Engineer: A glycine, with no side chain, sits among bulky nonpolar residues at our site on an Enterococcus DNA-binding response regulator.

The target is: MKRVVIIDDEKMIVEGLNFFLKERFPNDLSIVKTYLQSEEALIELKKISFDILITDICMLNMTGLELIKEIQKQKEFEAIVVSAYHNFDYAKESIDLGVRTYLTKPIDFEKLSTVIEKIIDESPKHGIEQREQFSKVTNQLIAVIQEDYVSDLYLNGLAEKLHYNAAYLGQLFQKEVGEPFNLYLLNYRIEKAKELLHQTEWSVDEISHAVGFQTPTYFIRMFKNHIGLTPLKYRKTL

The starting minibinder is: NEEDKETLREFKELLKKAKSKSEFMKVFIEIFSFLQELQKNGSSEEIYEEVSALVYQAIEKAKEAKENQ

The two are predicted to dock like this:
Amino acid sequence: MKRVVIIDDEKMIVEGLNFFLKERFPNDLSIVKTYLQSEEALIELKKISFDILITDICMLNMTGLELIKEIQKQKEFEAIVVSAYHNFDYAKESIDLGVRTYLTKPIDFEKLSTVIEKIIDESPKHGIEQREQFSKVTNQLIAVIQEDYVSDLYLNGLAEKLHYNAAYLGQLFQKEVGEPFNLYLLNYRIEKAKELLHQTEWSVDEISHAVGFQTPTYFIRMFKNHIGLTPLKYRKTL
Amino acid sequence: NEEDKETLREFKELLKKAKSKSEFMKVFIEIFSFLQELQKNGSSEEIYEEVSALVYQAIEKAKEAKENQ
Repeated sequence: MKRVVIIDDEKMIVEGLNFFLKERFPNDLSIVKTYLQSEEALIELKKISFDILITDICMLNMTGLELIKEIQKQKEFEAIVVSAYHNFDYAKESIDLGVRTYLTKPIDFEKLSTVIEKIIDESPKHGIEQREQFSKVTNQLIAVIQEDYVSDLYLNGLAEKLHYNAAYLGQLFQKEVGEPFNLYLLNYRIEKAKELLHQTEWSVDEISHAVGFQTPTYFIRMFKNHIGLTPLKYRKTL
Repeated sequence: NEEDKETLREFKELLKKAKSKSEFMKVFIEIFSFLQELQKNGSSEEIYEEVSALVYQAIEKAKEAKENQ
């Protein structure tokens, strides 16, 4: 699930985008924060985790492009910028910063959706969705997770079997995949648990063990931290 | 201006006629696009506020609606 931040100094733009994205991508996106001011966003976005930033360019005191540049010093994320007007200098700067796309208002929701679908499809998923840009060993680790996520997997043991230094392999995985190995495994187990909550009437205890958690209490906590709802409450929303 | 006022009246009628979630979503997309044009063109605050209210109504109707046949 991709974590999205929306920034525009016009409240109705933020609310309209928030609503559209939640309706269009209910299972693939989470809108984690919205901001009306770039300065507030700058301070907080250095501290929180997110994957996609959608920001207006022309804002008071700090442009969306200046904001992207400052956050990029510390974090990797996909950026989509929005502007009321075509502006060659903004488009050029967007390219130089590696912004995913530059959109003009009124926002074409089909174009926005297409860009977001591409970002979602580039994420690690089940085995057939391996990214060609990853190193061979990173793809091997992902394949092990996909085949064996129920068992006790830990990076040090896998590094020994693959003849790698564990610290190096952990840094390589995080650099290429964008998150630590243990967090990736946790998230994979949570996504599998969501499927079981939808497809079965199994108890929360049964599901926790089926996806590789040692205790239901830890599973419930991690599920709530990741999804925002307990497993039982999540099932009731289905 | 008079074109903006007529467009506003048309959206009010479209919102009244919509019944399904799909219809409310379509009306929302069009009203939201109109709101963005008003912002861009510097239209009167009065019309902008009325269109903002319609955007809110379309959102609320879409959230409450079900895709039933």

Analyst: Every structure and binding effect here is computed, not measured. That glycine is the target's G16, on a helix with M12, I13 and F19. The binder meets the site with its helices 2 and 3.

Engineer: Which way, if any, does changing the binder's Q to N at position 39 move binding?

Analyst: Predicted binding stays put. The shorter amide on helix 2 still rests against target E10, and the start remains the working design.

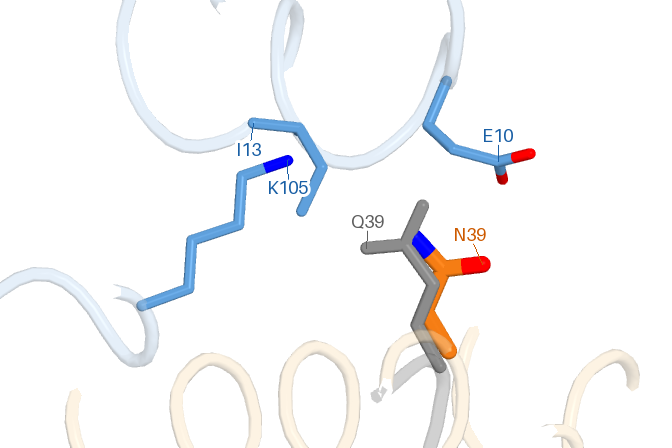
Q to N at position 39, old side chain gray and new orange, with target E10, I13 and K105 in blue. Throughout, dashed lines are the polar contacts of just the one model drawn; some don't hold up in repeat predictions, and the text doesn't count them.

Engineer: How does F to L at position 28 alter the interaction?

Analyst: The modelled interaction is greatly diminished. On helix 2, phenylalanine covers target G16, F19 and F109, while leucine touches F19 and F20. The flat ring probably fills the space over the glycine better.

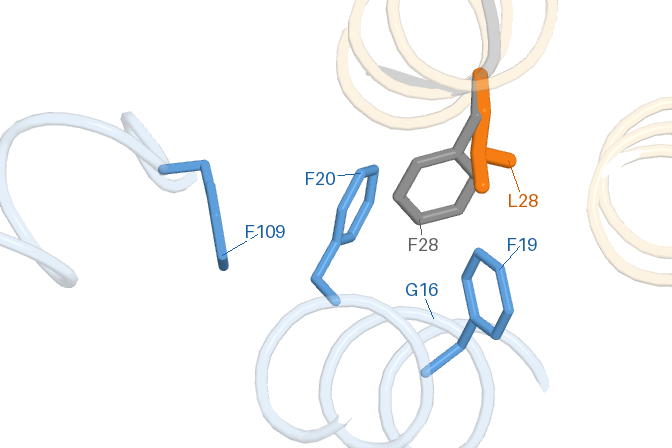
F to L at position 28, with target G16, F19, F20 and F109.

Engineer: True or false: Q to A at position 36, E to R at 37 and I to M at 59 together weaken binding.

Analyst: True, by prediction. Alanine loses target I13 and the hydrogen bond to I107's backbone. Arginine reaches target T237 and L238, and methionine keeps F19. Losing glutamine may be the cost, but it isn't isolated.

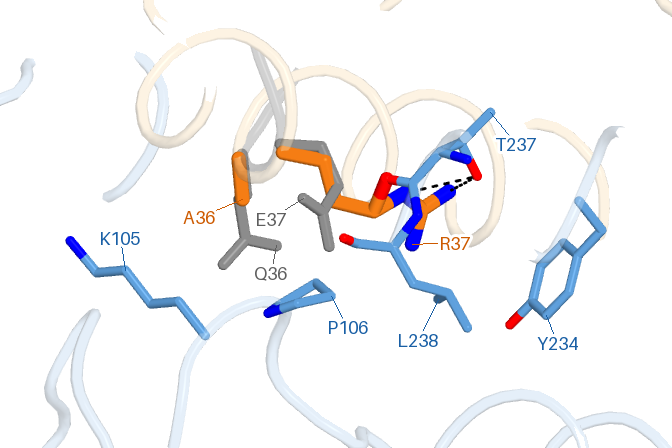
Q to A at position 36 and E to R at 37, old binder overlaid on the new pose, with target P106, T237 and L238.

Engineer: Is I to M at position 29 worth keeping?

Analyst: Not especially; expected binding barely changes. This helix 2 residue keeps target F109 and adds F20, to no evident benefit.

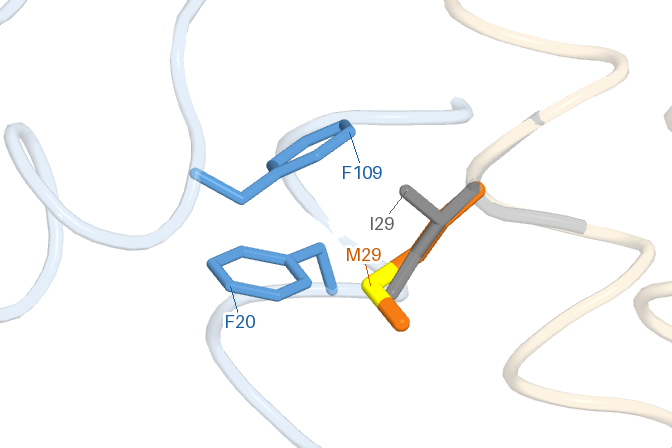
I to M at position 29, with target F20 and F109.

Engineer: Suppose the working design acquires Q to S at position 39. Where does binding go?

Analyst: Upward, the predictions say, so this becomes the working design. Serine hydrogen-bonds to target E10, which glutamine only leans on, though binder Y48 loses its own bond there. A small hydroxyl seems to suit that carboxylate better than either amide.

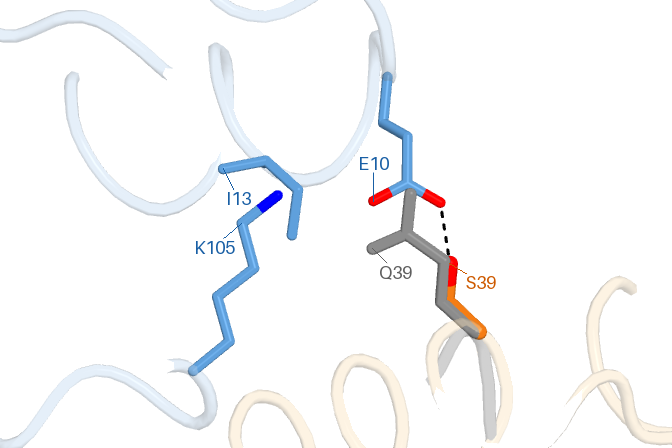
Q to S at position 39, with target E10, I13 and K105.

Engineer: In what direction does K to L at position 40 move binding?

Analyst: Computed binding holds level, so lysine stays. On helix 2, it hydrogen-bonds to the backbone of target A84 and K105. Leucine instead nestles against A84, K105 and P106, apparently an even trade.

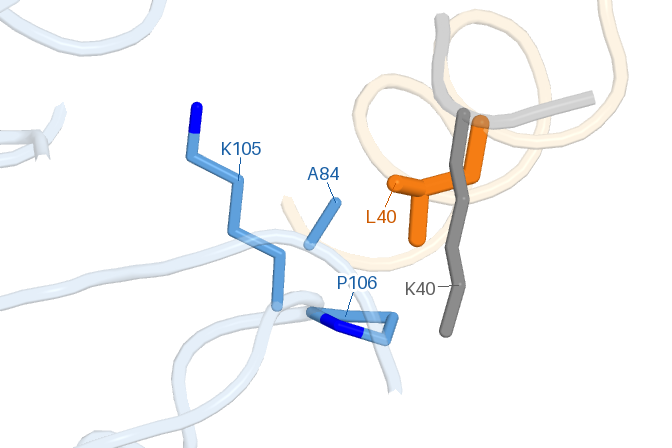
K to L at position 40, with target A84, K105 and P106.

Engineer: How do S to K at position 33, K to L at 40 and E to P at 67 alter the interaction?

Analyst: It is predicted to be enhanced, and all three enter the working design. K33 lies against target P106, which serine only grazes, L40 meets the same loops as before, and binder Y48 regains its bond to E10. P67, in a loop, makes no lasting contact. Leucine alone is neutral, so the gain seems to need at least one of its companions.

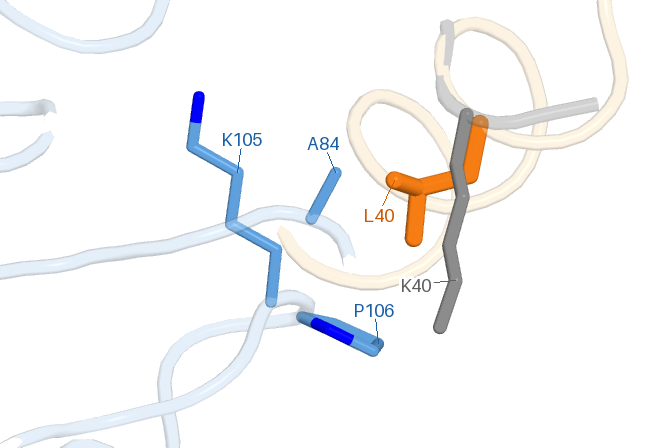
K to L at position 40, beside target A84, K105 and P106.

Engineer: True or false: M to V at position 25, F to Y at 32 and S to I at 52 make a weaker binder.

Analyst: True, it is modelled as weaker. V25 keeps target F19 and E23, and I52 keeps M12. Y32 still covers I13, G16 and F109, adding a bond to I13's backbone. Binder Y48 loses its E10 bond, but the contacts single out no cause.

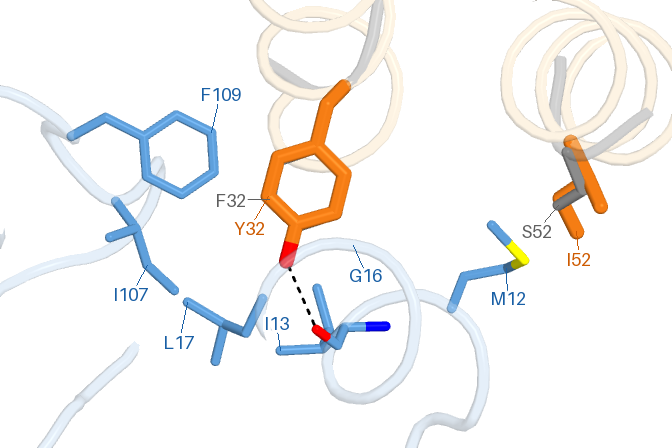
F to Y at position 32 and S to I at 52, with target M12, I13, G16 and F109.

Engineer: Would I to Y at position 59 be worth adopting?

Analyst: No, predicted binding declines. This helix 3 position still touches target F19, but binder A62 and K63 lose it, and F28 loses target F109. The larger ring may crowd its neighbours.

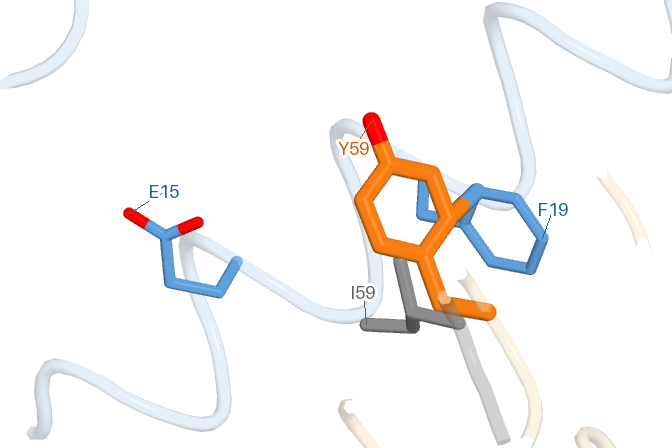
I to Y at position 59, with target E15 and F19.

Engineer: Imagine F to Y at position 28, L to K at 35 and Y to H at 48. Where does binding move?

Analyst: Sharply downward, as computed. Y28 bonds to target G16's backbone but gives up F20 and F109, both touched by the working design's F28. H48 loses target E10 and M12, and K35 puts a charge beside nonpolar M12. Any of these could contribute.

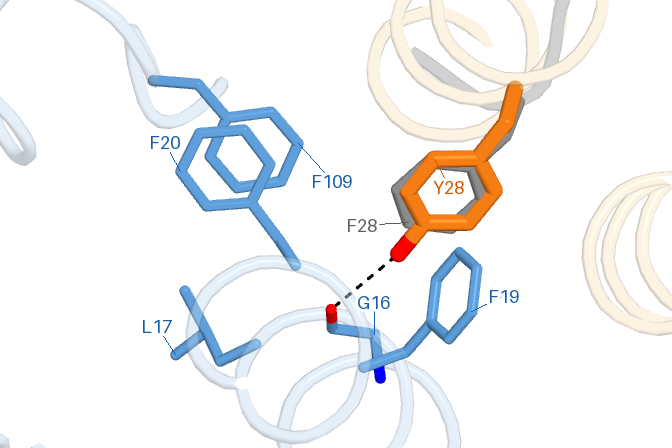
F to Y at position 28, with target G16, F19, F20 and F109.

Engineer: Which way does binding go with F to M at position 28, F to Q at 32 and L to A at 40?

Analyst: Far down, in the predictions. M28 loses target F19 and F20, Q32 trades I13 and G16 for a bond to M12's backbone, and A40 falls short of the target. Stripping so much nonpolar surface probably hollows out the interface.

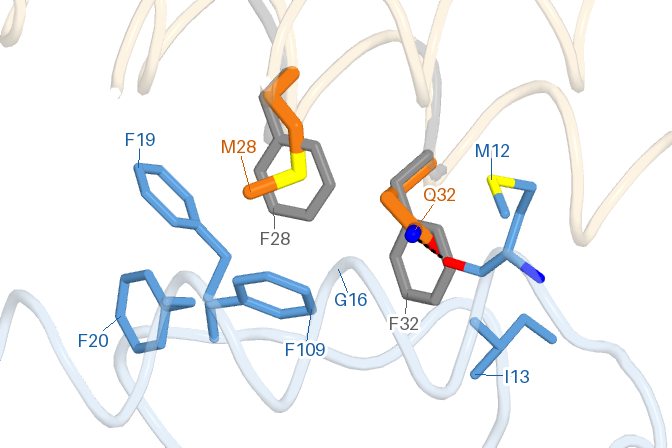
F to M at position 28 and F to Q at 32, old binder overlaid on the new pose, with target M12, G16, F19 and F109.

Engineer: What do F to M at position 28, I to T at 29 and K to R at 33 do to the interaction?

Analyst: They are expected to diminish it greatly. T29 keeps target F109 and R33 keeps P106, but M28 retains only F19. The missing ring is the likeliest cause, though not an isolated one.

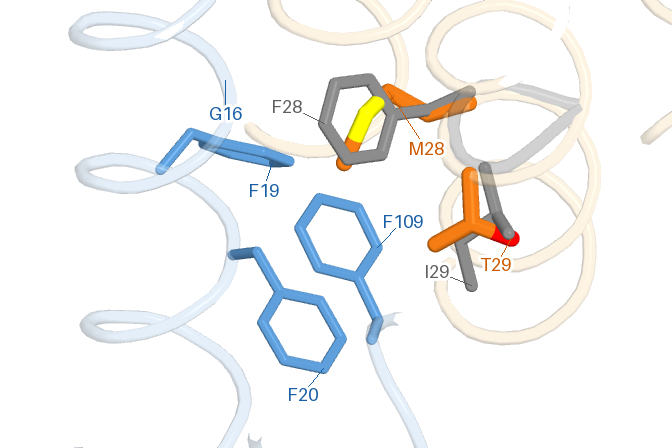
F to M at position 28 and I to T at 29, with target G16, F19, F20 and F109.

Engineer: True or false: F to Y at position 28, alone, weakens binding.

Analyst: True, predicted binding weakens. Tyrosine bonds to target G16's backbone and keeps F19 and F109, but no longer sits snugly on G16 or F20. The bond apparently doesn't repay fitting a hydroxyl into this greasy spot.

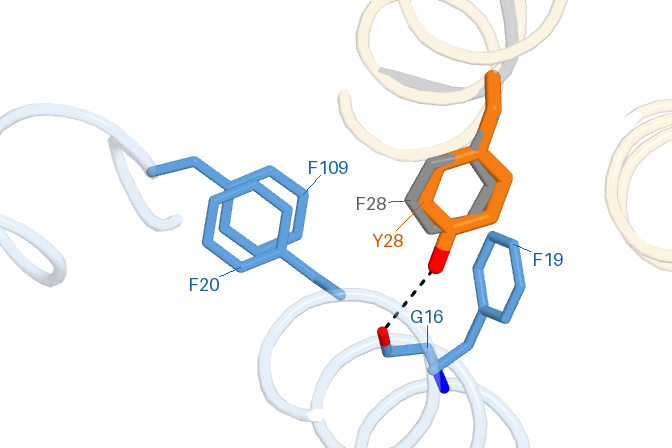
F to Y at position 28, old binder overlaid on the new pose, with target G16, F19, F20 and F109.

Engineer: Are K to R at position 33, E to G at 37 and Y to F at 48 worth keeping?

Analyst: No, modelled binding declines. R33 keeps target P106, but F48 on helix 3, lacking the hydroxyl, loses E10 and M12. Glycine drops a faint P106 contact and may loosen helix 2, so the blame could be shared.

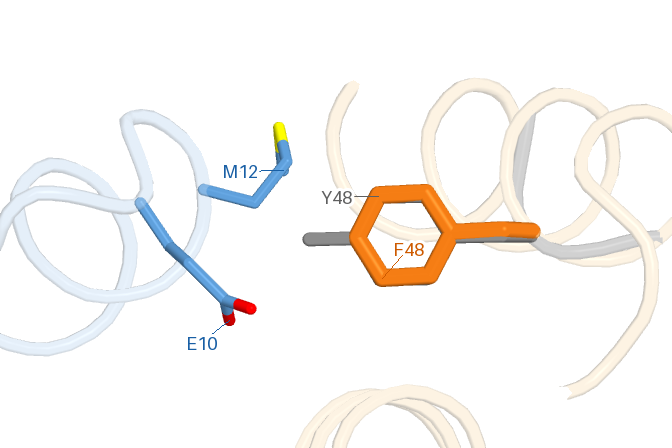
Y to F at position 48, with target E10 and M12.

Engineer: If the working design takes I to V at position 29, where does binding head?

Analyst: Probably nowhere; the prediction is flat, and isoleucine stays. The smaller valine still reaches target F109.

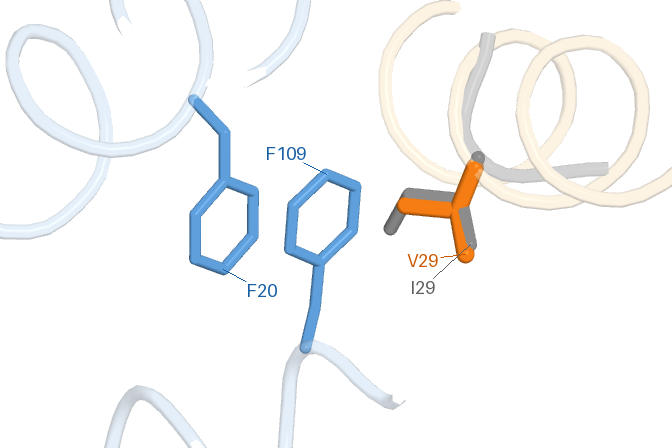
I to V at position 29, with target F20 and F109.

Engineer: In what direction do F to L at position 32, A to I at 62 and K to I at 63 move binding?

Analyst: Downward, by prediction. L32 loses target I13, while both isoleucines keep F19 and I62 adds E23. Binder M25 also slips off F19, and F28 off F109. The lost ring or the added branching on helix 3 could be responsible.

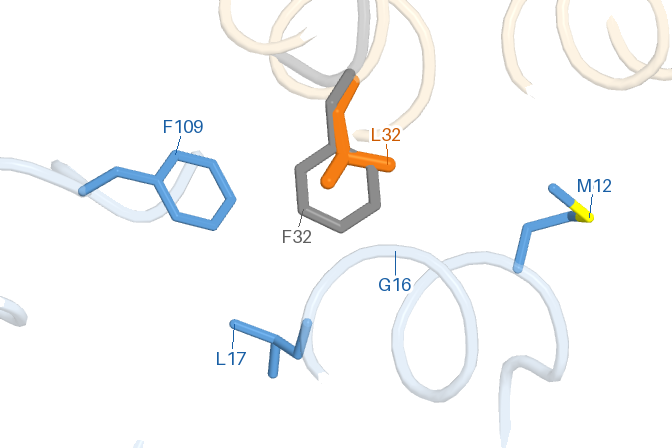
F to L at position 32, old binder overlaid on the new pose, with target M12, G16, L17 and F109.

Engineer: How does F to H at position 32 alter the interaction?

Analyst: The computed interaction is essentially unaltered, so phenylalanine stays. Histidine keeps target I13, G16 and F109 and bonds to M12's backbone, suggesting that another compact ring can serve.

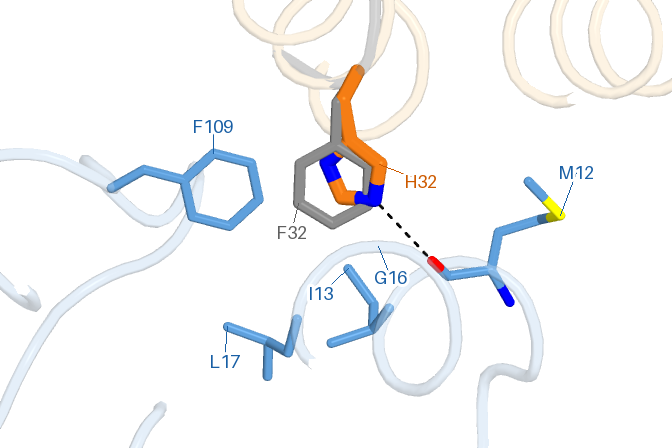
F to H at position 32, with target M12, I13, G16 and F109.

Engineer: Which design comes out best?

Analyst: The one with S to K at position 33, Q to S at 39, K to L at 40 and E to P at 67. It is predicted to bind far better than the start, with a confidently modelled interface.

Its sequence is: NEEDKETLREFKELLKKAKSKSEFMKVFIEIFKFLQELSLNGSSEEIYEEVSALVYQAIEKAKEAKPNQ

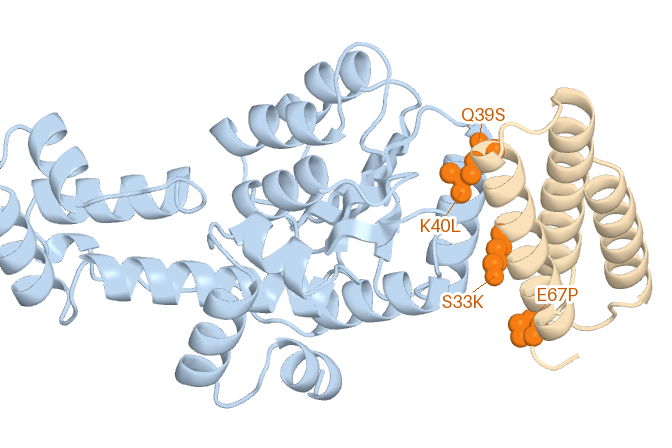
The final complex, target pale blue and binder pale orange, with side chains that differ from the start as orange spheres.

Engineer: What does this target want from a binder?

Analyst: The predictions favor flat rings over the target's G16 and its nonpolar neighbours: phenylalanine at binder position 28, and phenylalanine or histidine at 32. Beside them, position 29 accepts isoleucine, valine or methionine, while 59 prefers isoleucine to tyrosine against target F19. At the edge, they favor hydroxyls from S39 and probably Y48 toward target E10. Support for Q36 at the target's I107 backbone, and for K33 and L40 around P106, comes only from combined changes.

They argue most clearly against removing the ring at 28, adding a hydroxyl to it, or putting a bulky ring at 59. Where a new hydrogen bond comes at the expense of that central nonpolar fit, predicted binding falls.